How does a small helical protein grip a surface where oily side chains lie among charged and polar ones? It has to cover the former while offering partners to the latter. The target here is a TrmB family transcriptional regulator from Staphylococcus, and the binder is an 88-residue miniprotein with two main helices.

Target sequence: MTLEQRVLLAFENAEQFTYKDVANEFQIKQQYAKTILSRLKTKEKIESTDKGFWKVIQNEITYSTNERKKQVLQEQFEHLAELNQESTDATEIEERIKLMIRLANLF

Starting binder: SDDIDDKDLTPEEKKELRKFARAFKKIVRRKARVDLRKLELVKSGKYTEEEKRKYKKSVEKINAEFNKVSRRHHRYLRRIRRRIAAQN

Computed backbone of the complex, before any changes:
């Protein structure tokens, strides 16, 4: 693991941190910590929250907005389907069938 | 951001994603029809142990198909992600 990767991991949950925090954590010179943070900023791995303060940009695997909506629809379908599998209440089953039909039209 | 924009998709990728959407629609509608048959049996007092077994088998087939399509969809989205990352 590179020093840059170790910095990202160490501060990923910090609300903010400075080059001095990096230098202290890894026992490196402050100027070298500034160089590391400059590289991480250029790569868009960290962002400035204020003058001299940094935060790790959370990299999440994301789908398109449309595909994210479809993933939610799939999860809602799974939930409705499970509930109807276990139910013998006619009112509940009928209501969930109506919801499933609405979900189908949104795919 | 890592979000996939519609503009980042090739025509082939758009076509494939539409195929996944149609497959999910079909599966959901199939489940709704199976649940409708269960509903009618429950209302008529004919939801026997035999009909429960038939329902369970139908649900198992639907779940297997849904899971298969869902896994293929997820793998395809990762493939798109890797292509976009390699181009940037």
């Amino acid at each position: 693991m590179t020093l840059e990767q170790r910095v990202l991991l160490a501060f990923e949950n910090a609300e903010q941190f400075t080059y001095k925090d990096v230098a202290n954590e890894f026992q490196i010179k402050q100027q070298y910590a500034k160089t590391i943070l400059s590289r991480l900023k250029t790569k868009e791995k960290i962002e400035s929250t204020d003058k001299g303060f940094w935060k790790v940009i959370q990299n999440e695997i994301t789908y398109s907005t449309n595909e994210r909506k479809k993933q939610v629809l799939q999860e809602q379908f799974e939930h409705l389907a499970e509930l109807n599998q276990e139910s013998t209440d006619a009112t509940e089953i009928e209501e969930r069938i109506k919801l499933m039909i609405r979900l189908a039209n949104l795919f | 951001s890592d979000d996939i924009d519609d503009k980042d998709l090739t025509p082939e990728e758009k076509k494939e994603l539409r195929k996944f959407a149609r497959a999910f629609k079909k599966i959901v509608r199939r489940k709704a029809r199976v649940d409708l048959r269960k509903l009618e049996l429950v209302k008529s007092g004919k939801y026997t142990e035999e009909e429960k077994r038939k329902y369970k088998k139908s649900v198992e087939k639907i779940n297997a198909e849904f899971n298969k399509v869902s896994r293929r969809h997820h793998r395809y989205l990762r493939r798109i992600r890797r292509r976009i990352a390699a181009q940037n």

All structures are computed, and each effect on binding is a judgment from a modelled interface, not a measurement. Every candidate adds binder mutations to the best design so far.

## Positions 21 and 28

What happens with aspartate in place of Ala21 and isoleucine in place of Val28? On the first helix, Ala21 grazes target Lys70 and Phe107, while Val28 rests against target Phe77, Met100, Ala104 and Phe107.

The pair ranks higher, and both mutations are carried forward. Asp21 forms a salt bridge with target Lys70, and Ile28 meets the same hydrophobic patch with an extra carbon. Charge pairing, fuller packing or both could explain the predicted gain.

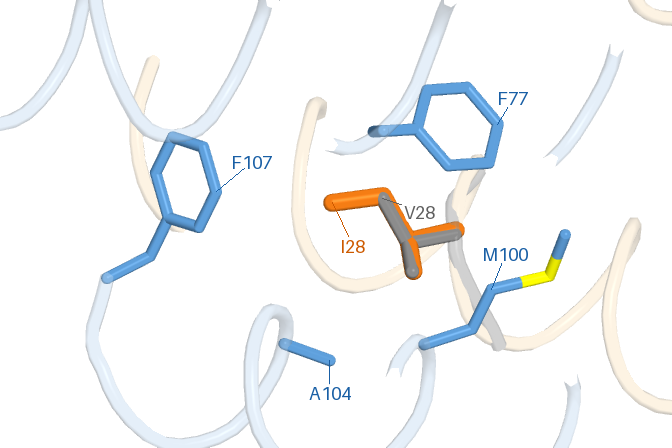
Isoleucine (orange) in place of Val28 (gray), with target Phe77, Met100, Ala104 and Phe107 (blue). The close-ups each come from a single predicted structure, whose polar contacts are dashed; some don't hold up in repeat predictions, and the text doesn't count them.

## Positions 2 and 38

How does the binder fare with threonine in place of Asp2 and proline in place of Lys38? Asp2 brushes target Thr62. Lys38 hydrogen-bonds to the backbone of target Asn84, Gln85 and Ser87 and lies against Ile93.

The calculation strongly disfavors this candidate. The pose shifts, and although Thr2 makes a backbone hydrogen bond to target Ser64, Pro38 only skims Ile93. Proline cannot donate lysine's hydrogen bonds and tends to distort helices, making it the likelier cause.

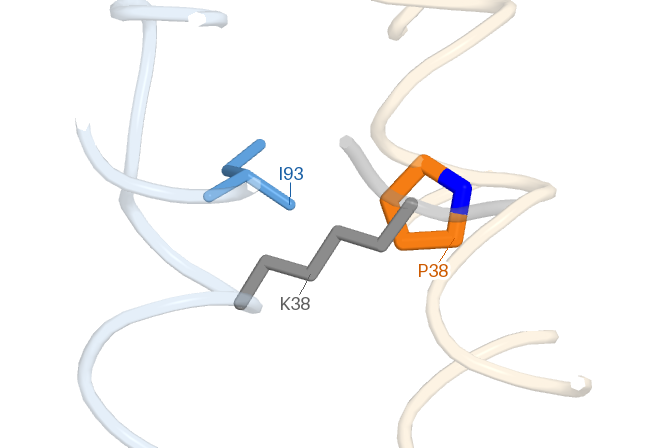
Proline in place of Lys38, with target Ile93.

## Positions 38 and 71

What about phenylalanine in place of Lys38, the backbone's hydrogen-bond donor, and lysine in place of Arg71, which has no lasting target contact?

The predicted loss is large, and no reliable pose emerges. Phenylalanine suits a helix better than proline, but its side chain cannot donate those bonds either. Both results suggest that the lysine's amino group matters, though neither isolates it.

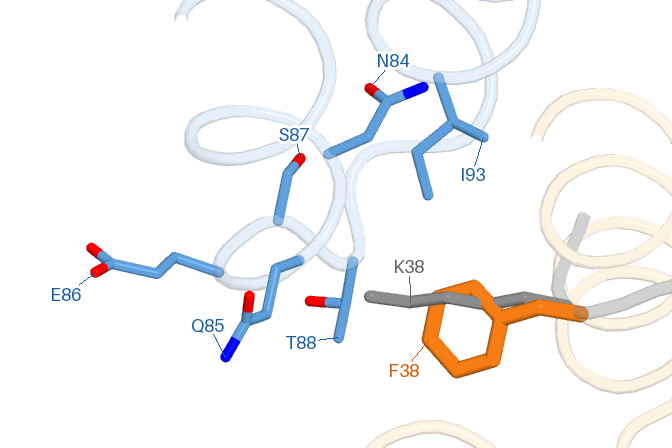
Phenylalanine in place of Lys38, with target Asn84, Gln85, Ser87 and Ile93.

## Positions 39 and 77

What follows from phenylalanine in place of Leu39 and glutamine in place of Leu77? Leu39 nestles among target Ala90, Ile93, Glu94 and Ile97, and Leu77 leans on target Tyr63 and Glu67.

This is predicted to weaken binding. Phe39 loses both isoleucines, Gln77 hardly reaches Glu67, and binder Lys25 loses its hydrogen bond to target Phe107. The rigid ring may fit poorly where a branched chain sat.

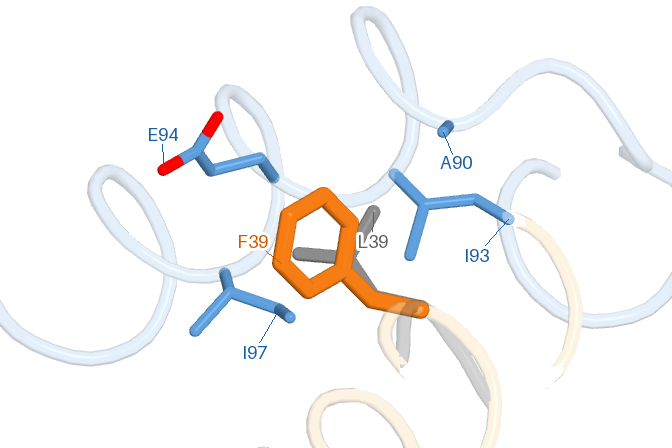
Phenylalanine in place of Leu39, with target Ala90, Ile93, Glu94 and Ile97.

## Positions 63 and 70

How does the second helix respond to methionine in place of Asn63 and arginine in place of Ser70? The old residues only graze target Gln85 and Gln74, respectively.

The calculation favors this pair, which joins the best design so far. Met63 lies across target Phe77, Glu78 and Ala81, while Arg70 runs along Gln74 and forms a salt bridge with Glu78. Longer side chains apparently bridge a gap, though their separate contributions are unknown.

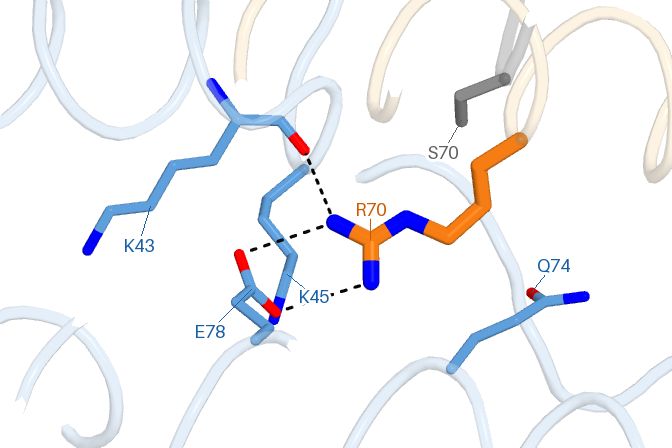
Arginine in place of Ser70, with target Gln74 and Glu78.

## Positions 31 and 52

Does arginine in place of both Lys31 and Lys52 matter? Lys31 stretches over target Phe77, Ala81 and Met100, whereas Lys52 has no regular partner on the target.

The ranking holds level, so neither is kept. Arg31 retains its packing and hydrogen-bonds to the backbone of target Ala81, but binder Met63 loses touch with Glu78, perhaps offsetting this.

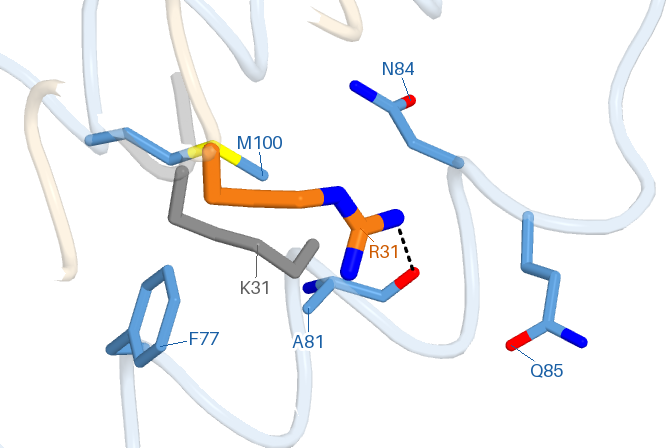
Arginine in place of Lys31, with target Phe77, Ala81 and Met100.

## Positions 67 and 74

What of tyrosine in place of Asn67, which brushes target Glu78, and lysine in place of His74, which packs and hydrogen-bonds with target Tyr63?

Predicted binding is about the same. Tyr67 hydrogen-bonds to target Glu78, and Lys74 trades Tyr63 for a salt bridge with target Glu44. New polar bonds may barely repay the cost of displacing water.

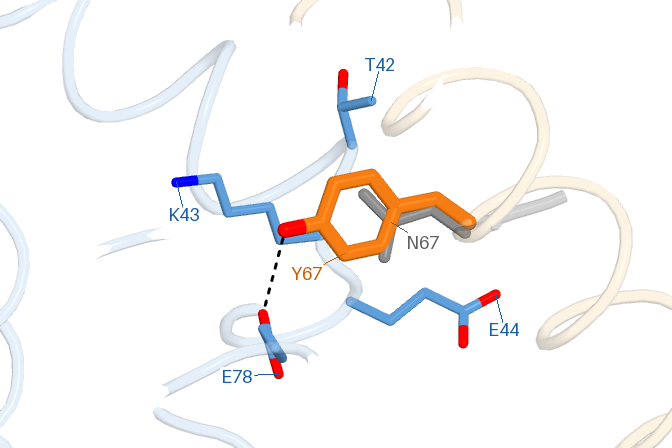
Tyrosine in place of Asn67, with target Glu44 and Glu78.

## Positions 59 and 62

What comes of alanine in place of Val59 and valine in place of Ile62? Val59 skims target Gln85, and Ile62 makes no steady target contact.

The calculation sees little difference. Contacts are unchanged, suggesting that the removed carbons do little at the interface.

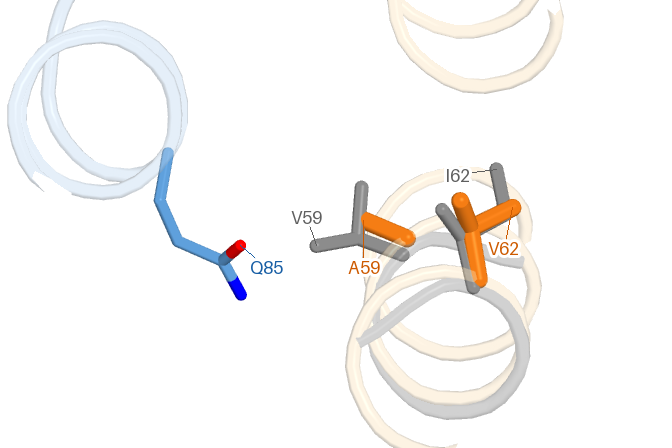
Alanine in place of Val59 and valine in place of Ile62, with target Gln85.

## Positions 2 and 31

How does phenylalanine in place of Asp2, now clear of the target, combine with arginine in place of Lys31, over target Phe77, Ala81 and Met100?

The candidate ranks about level. Phe2 finds target Leu9, and Arg31 repeats its backbone bond as binder Met63 again leaves Glu78. Contacts from a presumably flexible tail may be worth little.

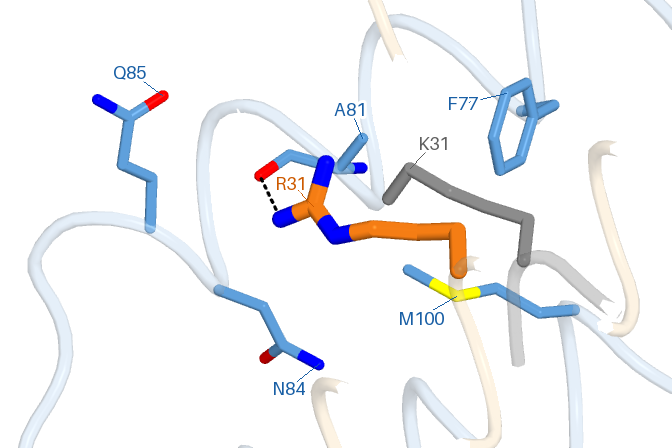
Arginine in place of Lys31, with target Phe77, Ala81 and Met100.

## Positions 21 and 59

What happens with serine in place of Asp21, the salt-bridge partner of target Lys70, and alanine in place of Val59, beside target Gln85?

No real change is predicted. Ser21 hydrogen-bonds to target Lys70 and touches Phe107, while Ala59 still skims Gln85. A neutral polar partner for that lysine seems sufficient.

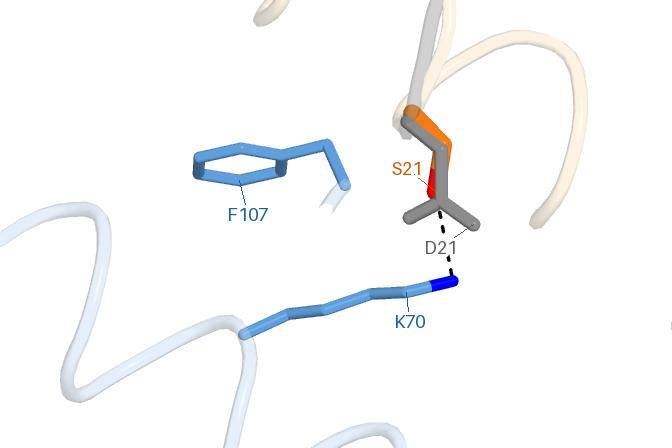
Serine in place of Asp21, with target Lys70 and Phe107.

## Positions 25 and 55

What about arginine in place of Lys25 and glutamate in place of Tyr55? Lys25 lies on target Phe107 and hydrogen-bonds to its backbone. Tyr55 bonds to the backbone of target Asn84 and covers Gln85.

The ranking scarcely moves. Arg25 preserves the hydrogen bond and adds target Ala104, while Glu55 gives up most of the tyrosine's contact. Either both changes are minor or they cancel.

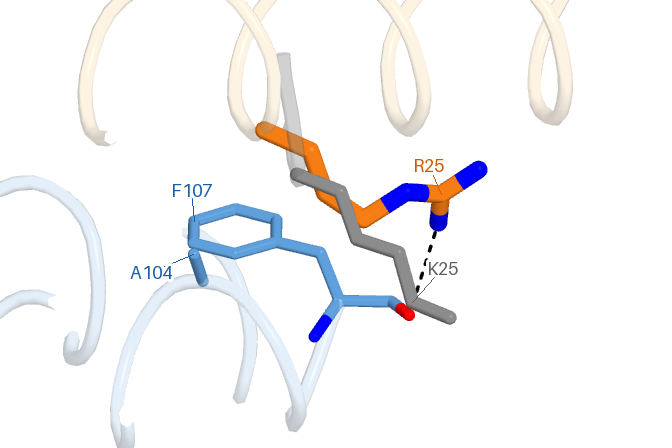
Arginine in place of Lys25, with target Ala104 and Phe107.

## Positions 2 and 56

What is the effect of serine in place of the unengaged Asp2 and tyrosine in place of Lys56, which grazes target Gln85 and Glu86?

The computed outcome is a tie. Ser2 brushes target Asn66, and Tyr56 rests on Gln85 and hydrogen-bonds to its backbone. These added contacts do not explain the flat result.

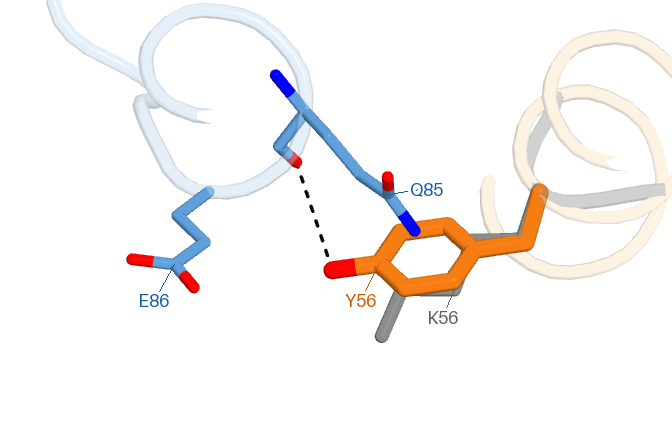
Tyrosine in place of Lys56, with target Gln85 and Glu86.

## Positions 70 and 78

How do lysine in place of Arg70 and valine in place of Arg78 fare? Arg70 engages target Gln74 and Glu78, while Arg78 has no stable target contact.

They are expected neither to help nor to hurt. Lys70 leaves target Gln74 but keeps the salt bridge to Glu78, so either long, positive side chain appears to serve.

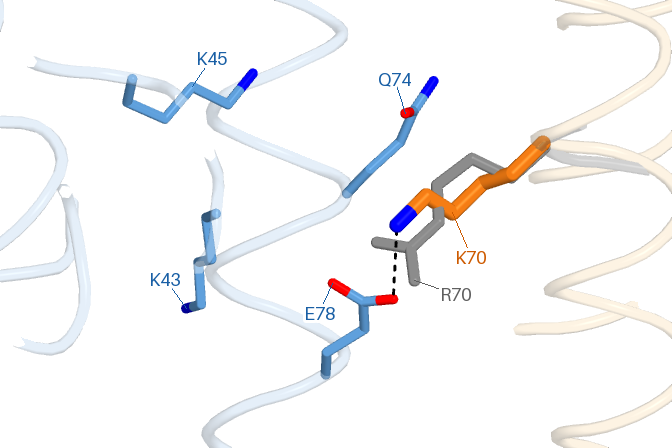
Lysine in place of Arg70, with target Gln74 and Glu78.

## Positions 25 and 43

What results from leucine in place of Lys25, bonded to the backbone of target Phe107, and isoleucine in place of Lys43, which skims target Ala90 and Glu94?

The pair ranks lower. Leu25 touches only target Ala104, and Ile43 merely brushes Ala90. Since Arg25 kept the backbone bond without a predicted loss, that bond is a plausible explanation, although removing positive charge near target Glu94 could contribute.

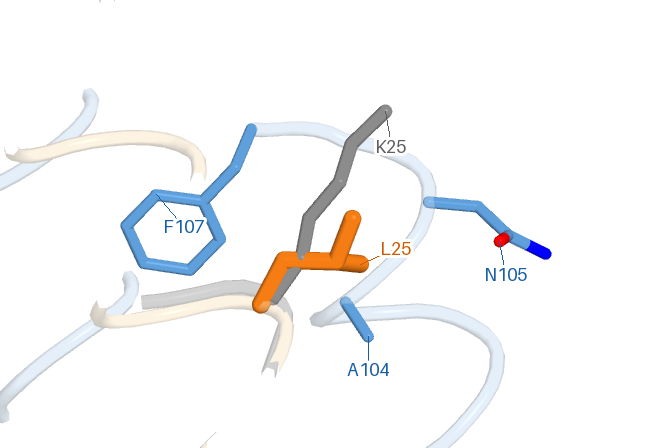
Leucine in place of Lys25, with target Ala104, Asn105 and Phe107.

## Positions 3 and 39

What of leucine in place of Asp3, which grazes target Ser64, and valine in place of Leu39, among target Ala90, Ile93, Glu94 and Ile97?

Predicted binding holds steady. Leu3 only skims the target. Val39 keeps Ile93 and Glu94, while binder Lys43 picks up Ala90 and a salt bridge to Glu94, possibly compensating. This spot seems to accept a smaller branched chain more readily than a ring.

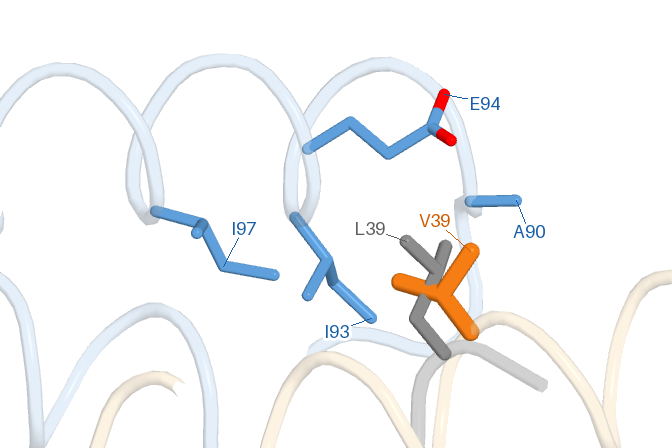
Valine in place of Leu39, with target Ala90, Ile93, Glu94 and Ile97.

## Positions 24 and 77

What happens with methionine in place of Phe24, against target Gln74 and Phe107, and glutamine in place of Leu77, against target Tyr63 and Glu67?

The calculation has no clear preference. Met24 keeps both partners, and Gln77 touches target Glu67 and hydrogen-bonds to Gln71. Glutamine's acceptance here points toward Phe39 as the cause of the earlier predicted loss.

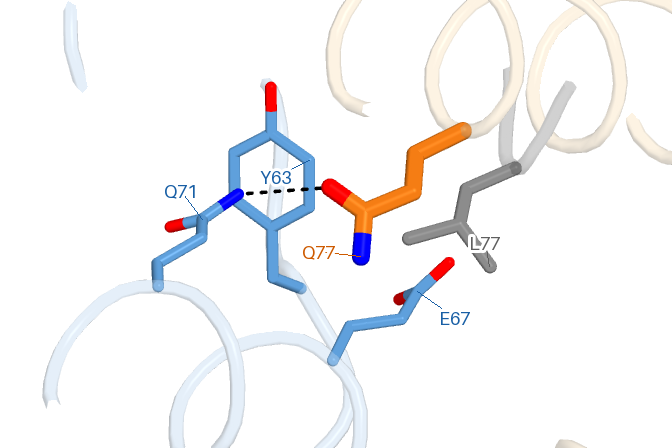
Glutamine in place of Leu77, with target Tyr63, Glu67 and Gln71.

## Positions 4 and 78

Does it matter to have lysine in place of Ile4, which rests on target Thr65, and leucine in place of the unengaged Arg78?

The ranking is essentially unchanged. Lys4 lets go of the target, while Leu78 reaches target Met1. Both contacts are probably peripheral.

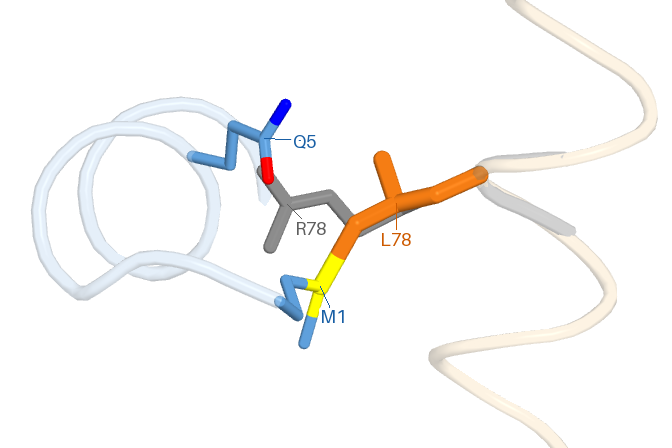
Leucine in place of Arg78, with target Met1 and Gln5.

## Positions 21 and 31

How does serine in place of Asp21, paired with target Lys70, combine with arginine in place of Lys31, over target Phe77, Ala81 and Met100?

Together they rank about even with the best design so far. Ser21 again hydrogen-bonds to target Lys70, and Arg31 to the backbone of Ala81, while binder Met63 loses Glu78. Both positions seem to tolerate these alternatives.

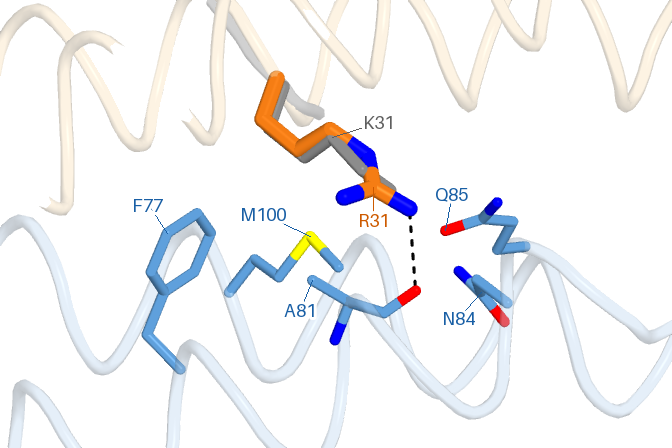
Arginine in place of Lys31, with target Phe77, Ala81 and Met100.

## What the predictions favor

The best design overall carries Asp21, Ile28, Met63 and Arg70. It ranks far above the start, and its interface is predicted with confidence.

Final binder: SDDIDDKDLTPEEKKELRKFDRAFKKIIRRKARVDLRKLELVKSGKYTEEEKRKYKKSVEKIMAEFNKVRRRHHRYLRRIRRRIAAQN

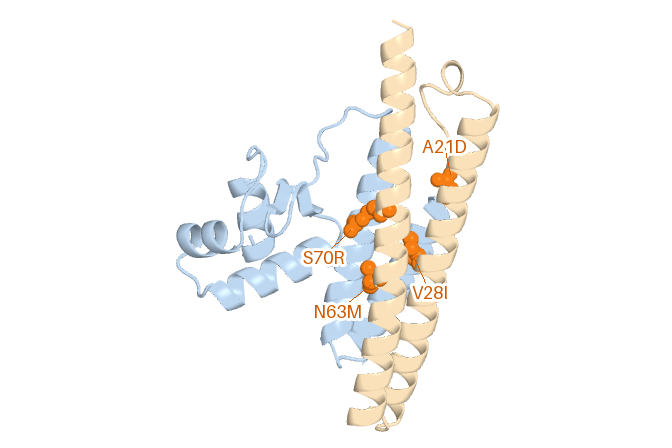
The final complex, with the target pale blue, the binder pale orange and the mutated side chains as orange spheres.

The predictions favor covering the target's hydrophobic patch of Phe77, Ala81, Met100, Ala104 and Phe107 with binder Ile28 and Met63, flanked by phenylalanine or methionine at 24 and lysine or arginine at 31. Binder position 39 suits leucine or valine against target Ile93.

Around this core, they favor lysine at binder position 38 for the backbone of target Asn84, Gln85 and Ser87, and lysine or arginine at 25 for the backbone of target Phe107. Target Glu78 suits a long positive side chain at binder position 70, and target Lys70 an aspartate or serine at 21.

Extra contacts at the edges bring no clear predicted gain. The changes to avoid, each seen only alongside another mutation, are proline or phenylalanine at 38 above all, then phenylalanine at 39 and the loss of lysines 25 and 43 to hydrophobic residues.